A lone aspartate supplied the only acidic side chain at the site we will look at, a stretch of β-strands and loops otherwise lined with polar and aliphatic residues and a lysine. The site belongs to a lipocalin-like domain-containing protein from Bacteroidota, and our binder was a 66-residue miniprotein.

The target: MKKIKALMVAFVMAGMTITSCSSDDSGAAPEITGKWNQTKTVVKIGNQSVTQKYTDNTDGCTKNYIEFAAANVYNDVVYFKQGGNCQESAAEPGTWSKVDKTLTITNGGQLSGIYEVSKLSGSALELKTQNNDGGINSTTTIYFSKAK

The starting binder: QPPNFFDKKLLMIMIIILIKKIKKKIKKGKKSRRSKKILKKIKALIKRFLKPFGFDIEIDIDDDDN

Backbone model:
């Protein structure tokens, strides 16, 4: 069958191409570095939850972002409209570190703390933490999409 | 200017607790449909009250009652 032989040839060619890409580029796992837009936060107690949606800057300003920058710098940037013009407000930089799936944000304002990175892809990031507030166990998941 | 007195996480936890307490108080409404309607209205009031303060929330608490 010509179609089966073409498929096997294509598979071999693709396999050889993959092998020839044995350089370090084949290890391109999704990176946490870059800018992220918060999309929602979910707080859960048992099987009950409340979600805060983040519909920032519907007035036309650039969306707010956090950034995990080089040299472990953490940035938090907010945009708002004043007098018809978009203004940028950046918090003082904090720091971040990530060991395996454990992310720590220090001096990062409201996002300061220790998180499990429960999802990381080229387009999505989920940070999960568990708390006990006044004897109540809760799980917080913060959802982000890649900026730009 | 961050609103320090409105910690978003604590507010969301308080909403969950409040809705659970309200649900308990109306549980003796034997009609789950009436209980659902009351809870739906309370959720809508909370959402409407908080929206001008920049808190766009969605409340996902089980409306079903046996």
């Amino acid at each position: 069958m010509k179609k089966i032989k073409a498929l096997m040839v294509a598979f071999v060619m693709a396999g050889m191409t993959i092998t020839s890409c044995s350089s370090d580029d084949s290890g391109a796992a999704p990176e946490i570095t870059g800018k992220w837009n918060q999309t929602k936060t979910v707080v859960k107690i048992g099987n009950q939850s409340v979600t805060q949606k983040y519909t920032d800057n519907t007035d036309g300003c650039t969306k707010n972002y956090i950034e995990f920058a080089a040299a472990n710098v953490y940035n938090d940037v907010v945009y708002f409209k004043q007098g018809g013009n978009c203004q940028e407000s950046a918090a003082e930089p904090g720091t971040w570190s990530k060991v395996d799936k454990t992310l720590t944000i220090t001096n990062g304002g409201q996002l300061s703390g220790i998180y499990e990175v429960s999802k990381l892809s080229g387009s999505a990031l989920e940070l999960k933490t568990q708390n006990n507030d006044g004897g109540i166990n809760s799980t917080t998941t913060i959802y982000f999409s890649k900026a730009k | 200017q961050p609103p320090n007195f409105f910690d978003k996480k604590l507010l969301m936890i308080m909403i969950i607790i409040l809705i659970k307490k309200i649900k308990k108080k109306i549980k003796k409404g034997k009609k789950s449909r009436r209980s659902k309607k009351i809870l739906k209205k309370i959720k809508a009031l909370i959402k409407r009250f908080l929206k001008p303060f920049g808190f766009d929330i969605e409340i996902d608490i089980d409306d079903d009652d046996n």

Every structure and every gain or loss in binding here was computed, and none was measured. Each mutant was built on the best design so far, which I will call the baseline, and the changes were always in the binder. The first baseline, our starting design, had no reliable placement on the target.

## Mutant 1

With K8R, F55Y, D56E and I59V, predicted affinity fell below the baseline's. These were conservative swaps in the binder's first helix, a loop and its strand. Neither version docked convincingly, so contacts could not explain the drop.

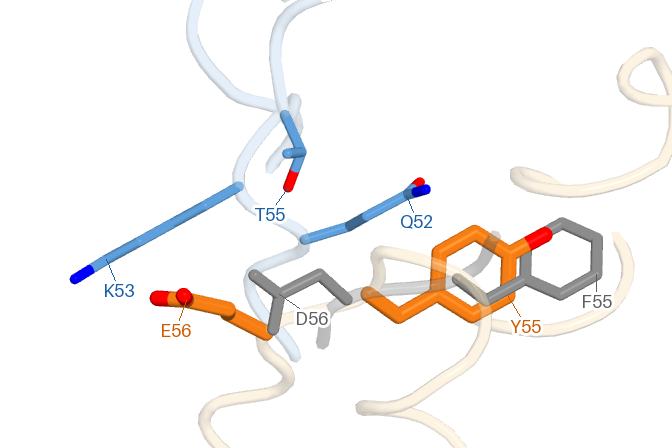
D56E and F55Y beside target Q52, K53 and T55, with old side chains gray, new ones orange and target residues blue. Throughout, dashed lines are the polar contacts of just the one model drawn; a bond that most other predictions lack is treated as absent in the text.

## Mutant 2

By the model's reckoning, I16K, I57V, I59D and D60E made a weaker binder. Charges replaced isoleucines in both helix and strand, which can be costly if those positions are buried, but the binding mode remained unresolved.

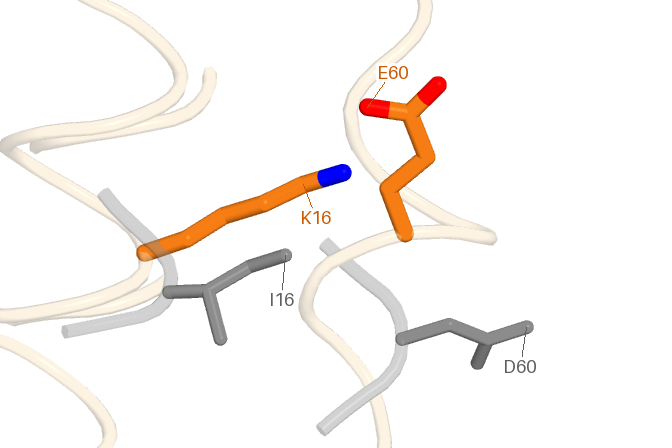
I16K and D60E, with no target residue near enough to draw.

## Mutant 3

The set I16Q, D56N, I57T and I59K underperformed the baseline in the prediction. The same isoleucines gave way, this time all to polar or charged side chains, and again no dependable complex emerged.

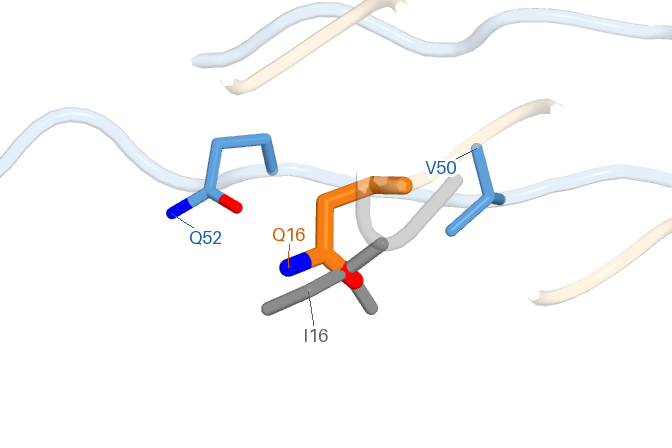
I16Q near target V50 and Q52.

## Mutant 4

Together, K8V, I13V, I17G and E58N undermined the modelled interaction. Glycine tends to destabilize a helix, and the strand lost a negative charge, but without a trustworthy structure either explanation was a guess.

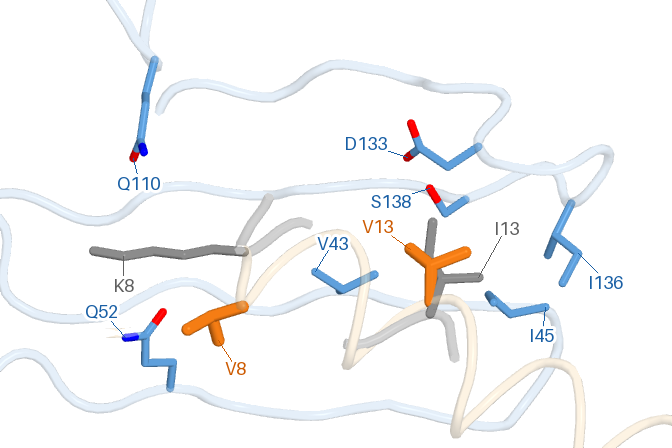
I13V and K8V among target residues including V43, I45, Q52 and D133.

## Mutant 5

The mutant carrying K20Y, F55L, D56E and I57R was expected to bind less tightly than the baseline. An aromatic ring entered the helix and a positive charge entered the strand, and the binder still found no definite position.

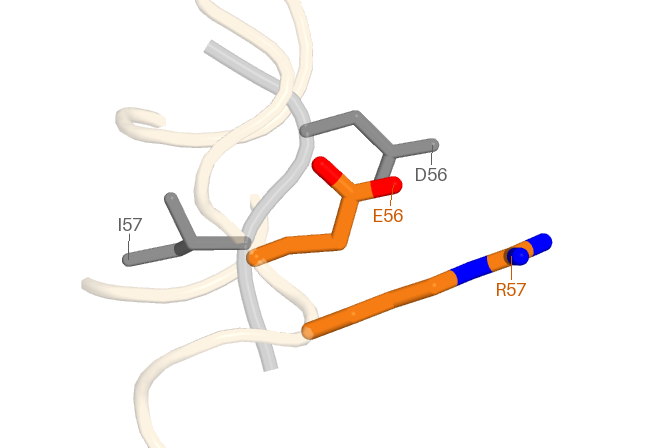
D56E and I57R, with no target residue within drawing distance.

## Mutant 6

Following I13A, I15L, I59H and D60E, computed affinity decreased. Both helix and strand gave up some hydrophobic surface, although the docking was too uncertain to tie that to the loss.

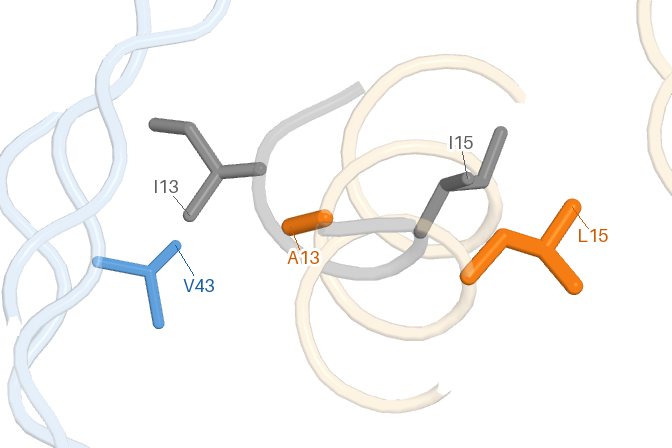
I13A and I15L, shown with target V43.

## Mutant 7

K8L, I17E, D56Q and I59V gave what the model judged a weaker binder. The helix lost a positive charge and gained a negative one, while the strand lost an acid. There were still no reliable contacts to interpret.

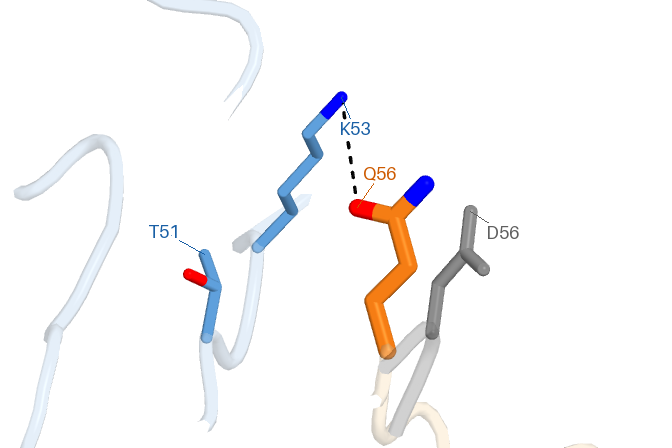
D56Q beside target T51 and K53.

## Mutant 8

The combination K8M, F55G, I57V and D60E fell short of the baseline in predicted binding. It removed the aromatic ring just before the strand and left the placement unsettled. The starting design remained our baseline.

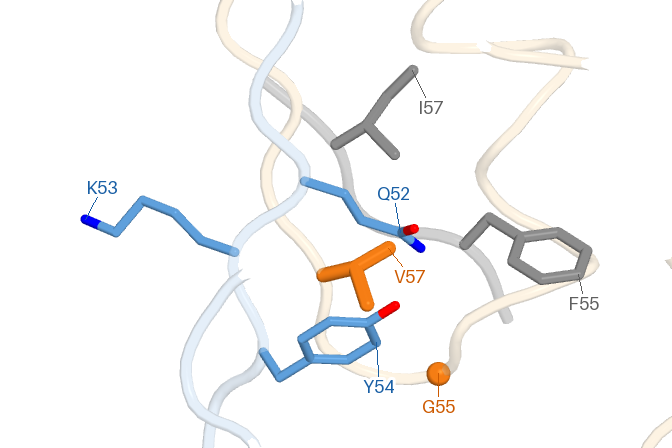
I57V and F55G near target Q52, K53 and Y54.

## Mutant 9

With K9R, D60N, D62P and D64E, the predicted interaction was reinforced, and now we had a confident complex to look at. In the binder's first helix, R9 formed a salt bridge with that lone aspartate, target D133, and lay against target V43 and N131. Arginine reaches farther than lysine and offers a flat, charged group well suited to a carboxylate.

On the binder's strand, N60 hydrogen-bonded to target S49, backbone to backbone. In the loop beyond, P62 rested on target N47 and Q48, while E64 made no lasting contact. Proline may have steadied that loop, but I could not apportion the credit. All four changes entered the baseline.

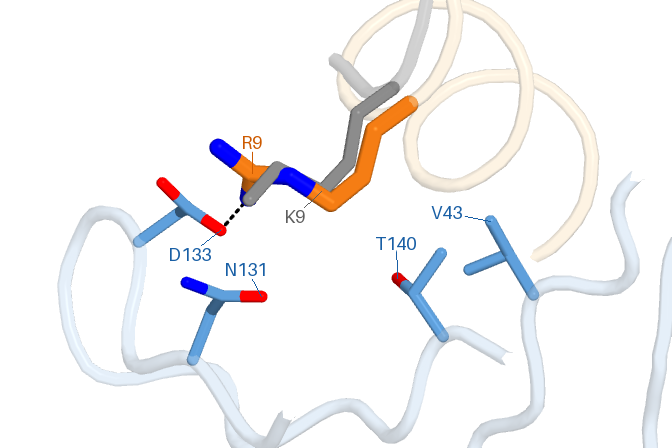
K9R with target V43, N131, D133 and T140.

## Mutant 10

The K8L, R9A, L10N and I57K mutant was expected to bind far less tightly than this baseline, and it lost its defined placement. Binder K8 had lain against target Q52, R9 and L10 against target D133, and I57 against target V50 and Q52. Alanine could not keep the salt bridge, and lysine put a charge beside a valine. Either might have been enough.

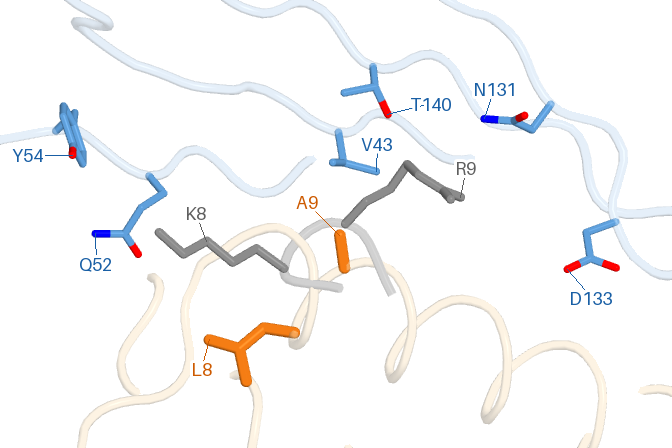
R9A and K8L with target residues including V43, Q52, N131 and D133.

## Mutant 11

After N4Q, M12E, I16M and K20H, predicted affinity dropped sharply, and the docking became unreliable. Binder M12 had covered target V43, V50, T51 and Q52, with I16 a turn later on target I45, Q48, S49 and V50. This was the greasy middle of the interface, plausibly a poor home for glutamate. Also at stake were binder N4's backbone-mediated hydrogen bond to target Q110 and K20's contact with target Q48.

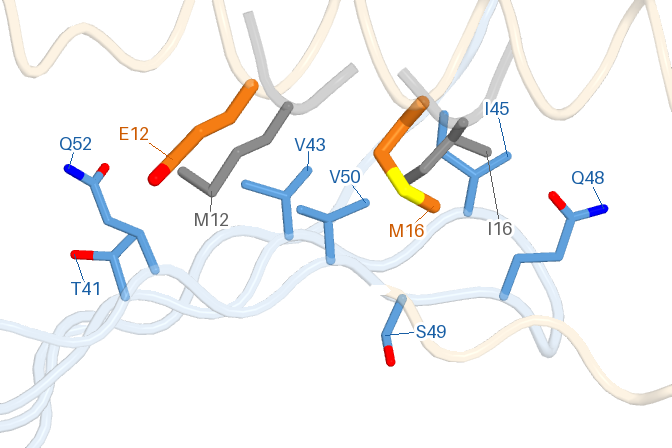
I16M and M12E over target residues including V43, I45, V50 and Q52.

## Mutant 12

For N4D, I13V, E58P and N60H, the model predicted weaker binding, with no secure placement. Binder E58 had paired its backbone with target T51 and formed a salt bridge with target K53. Proline has neither an amide hydrogen nor a charge, so it was my main suspect. Still, the other changes also fell at the interface, where I13 had packed against target V43, I45 and S138.

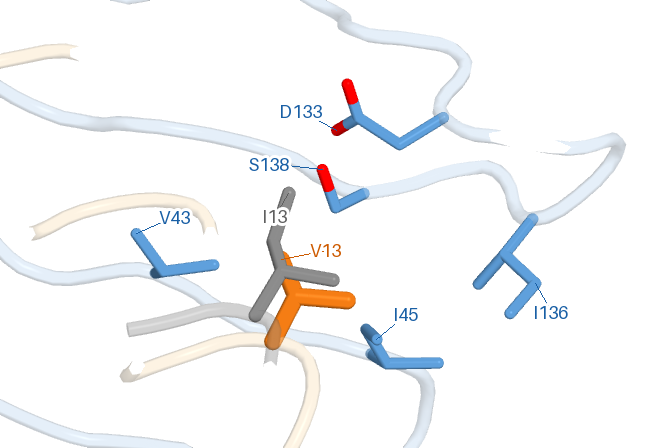
I13V with target V43, I45, D133, I136 and S138.

## Mutant 13

The set N4V, R9A, F55M and I57K trailed the baseline by a wide predicted margin, and the complex was again ill defined. Binder F55 had leaned on target Q52. R9A and I57K recurred from mutant 10, strengthening the suspicion that the salt bridge or the strand's hydrophobic packing mattered, without separating them.

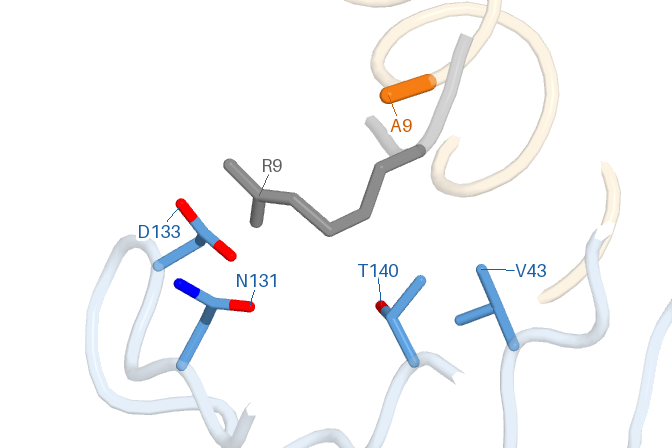
R9A with target V43, N131, D133 and T140.

## Mutant 14

Q1L, I16M, G54P and E58L severely undermined the computed interaction, leaving no credible arrangement. Binder Q1 had made no stable contact, and G54 had only grazed target Q52, though proline there could have distorted the approach to the strand. Leucine at 58 could not pair with the charge of target K53, and flexible methionine may have fitted less snugly than I16.

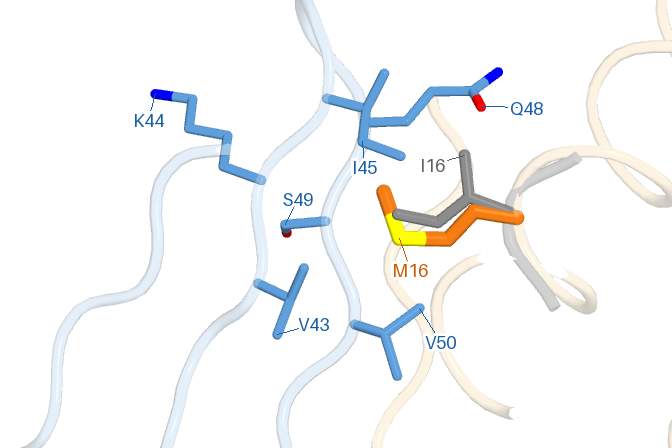
I16M beside target residues including I45, Q48, S49 and V50.

## Mutant 15

With Q1V, D56Y, I57M and I61S, the binder was expected to hold the target much less tightly, and its position became uncertain. Binder D56 had paired backbones with target K53, I57 had packed against target V50 and Q52, and I61 against target Q48. Removing an acid near the lysine and altering the hydrophobic neighbors may have loosened the whole strand.

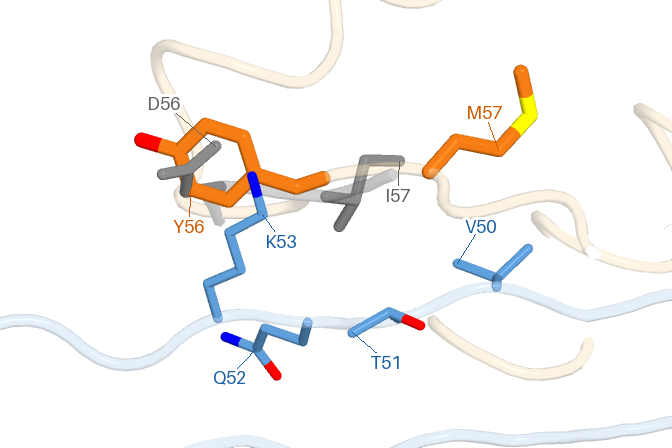
D56Y and I57M along target V50, T51, Q52 and K53.

## Mutant 16

Following F5M, I13V, K20R and I61M, predicted affinity increased greatly. Where binder K20 had simply rested on target Q48, R20 hydrogen-bonded to it and to the backbone of target I45, and packed against both. Arginine can donate hydrogen bonds in several directions, which made this the likeliest source of the gain, though it was never tested alone.

Binder M5 brushed target Q110, where F5 had made no steady contact, and M61 kept the packing on target Q48. V13 touched the target more lightly than I13 had. Since I13V had also appeared in mutants 4 and 12, it was evidently tolerable here, but not demonstrably helpful. All four changes were carried forward.

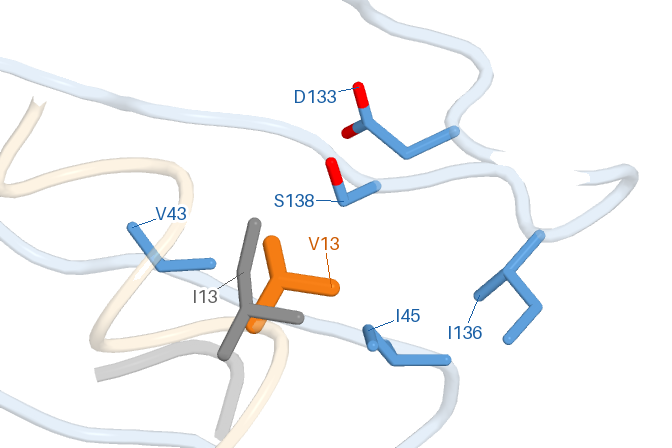
I13V amid target V43, I45, D133, I136 and S138.

## Mutant 17

By the model's reckoning, K8Q, R9I, F55L and I57F made a far weaker binder. This time we could inspect the complex, which had shifted. Binder I9 packed against target V43 and T140, but the salt bridge to D133 and the contact with N131 were gone.

Binder L55 only skimmed target Q52, Q8 remained peripheral, and F57 kept its predecessor's partners. Binder M5 gained packing on target I142, which did not make up the loss. Like the mutants with R9A, this suggested that position 9 needed its charge, although other changes accompanied it every time.

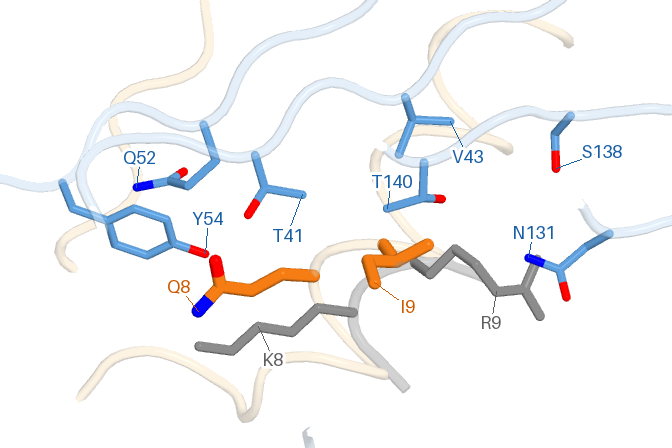
R9I and K8Q with target residues including V43, Q52, N131 and T140.

## Mutant 18

The set K23R, I26L, R34E and P52G outperformed the baseline in predicted binding and was kept. Binder R23 only brushed target Q48, as K23 had. Position 26 in the binder's first helix, and 34 and 52 in its second, made no persistent contact before or after. Elsewhere, binder D63 gained a backbone-mediated hydrogen bond to target N47. The contacts at the changed positions did not explain the gain, which may have come from a small adjustment of the fold.

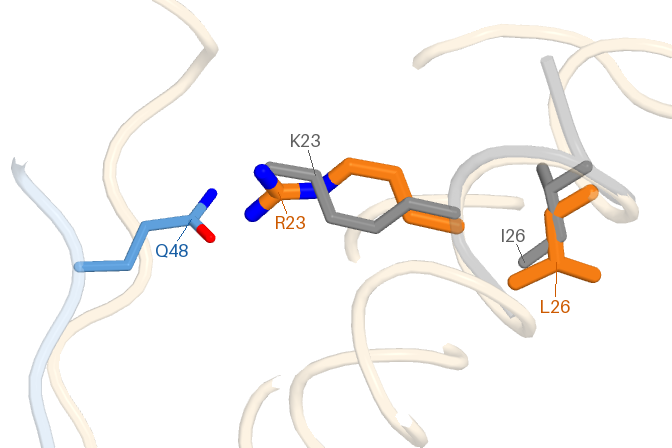
K23R and I26L, shown with target Q48.

## What the target wanted

The best design combined the changes of mutants 9, 16 and 18. It had a confidently modelled interface and was predicted to bind far better than the start.

Its sequence: QPPNMFDKRLLMVMIIILIRKIRKKLKKGKKSRESKKILKKIKALIKRFLKGFGFDIEINMPDEDN

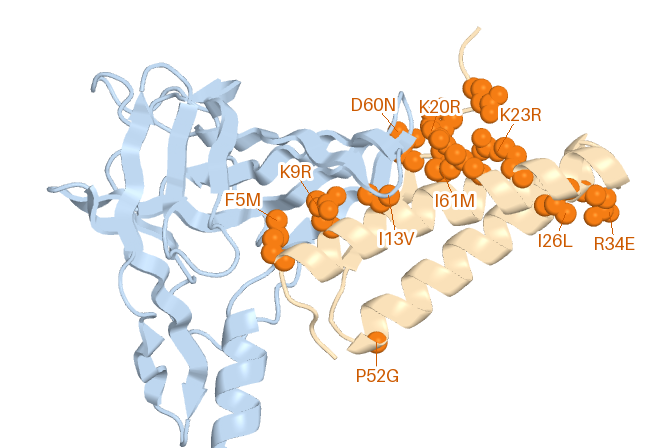
The final complex, with the target pale blue, the binder pale orange and the side chains that differ from the start as orange spheres.

The predictions favored a helix laid across the target's strands, with arginines flanking a hydrophobic middle. Binder R9 paired with target D133, and R20 hydrogen-bonded to target Q48 and the backbone of I45. Between them, binder M12, I15 and I16 covered the patch formed by target V43, I45 and V50, while I17 met target I136. Near the start of the helix, binder M5 reached target Q110 and I142.

They also favored a binder strand running antiparallel along the target's sheet, with D56, E58 and N60 pairing backbones with target K53, T51 and S49. That strand carried an acid at 58 for target K53 and hydrophobic side chains at 57 and 59 for target V50. Binder F55 leaned on target Q52, and M61, P62 and D63 continued the interface to target N47 and Q48.

What the predictions argued against, always from grouped changes, was removing the positive charge at binder position 9, putting a charge at 12 or 57, replacing the isoleucine at 16, and losing the acid at 58 or interrupting the strand there with proline.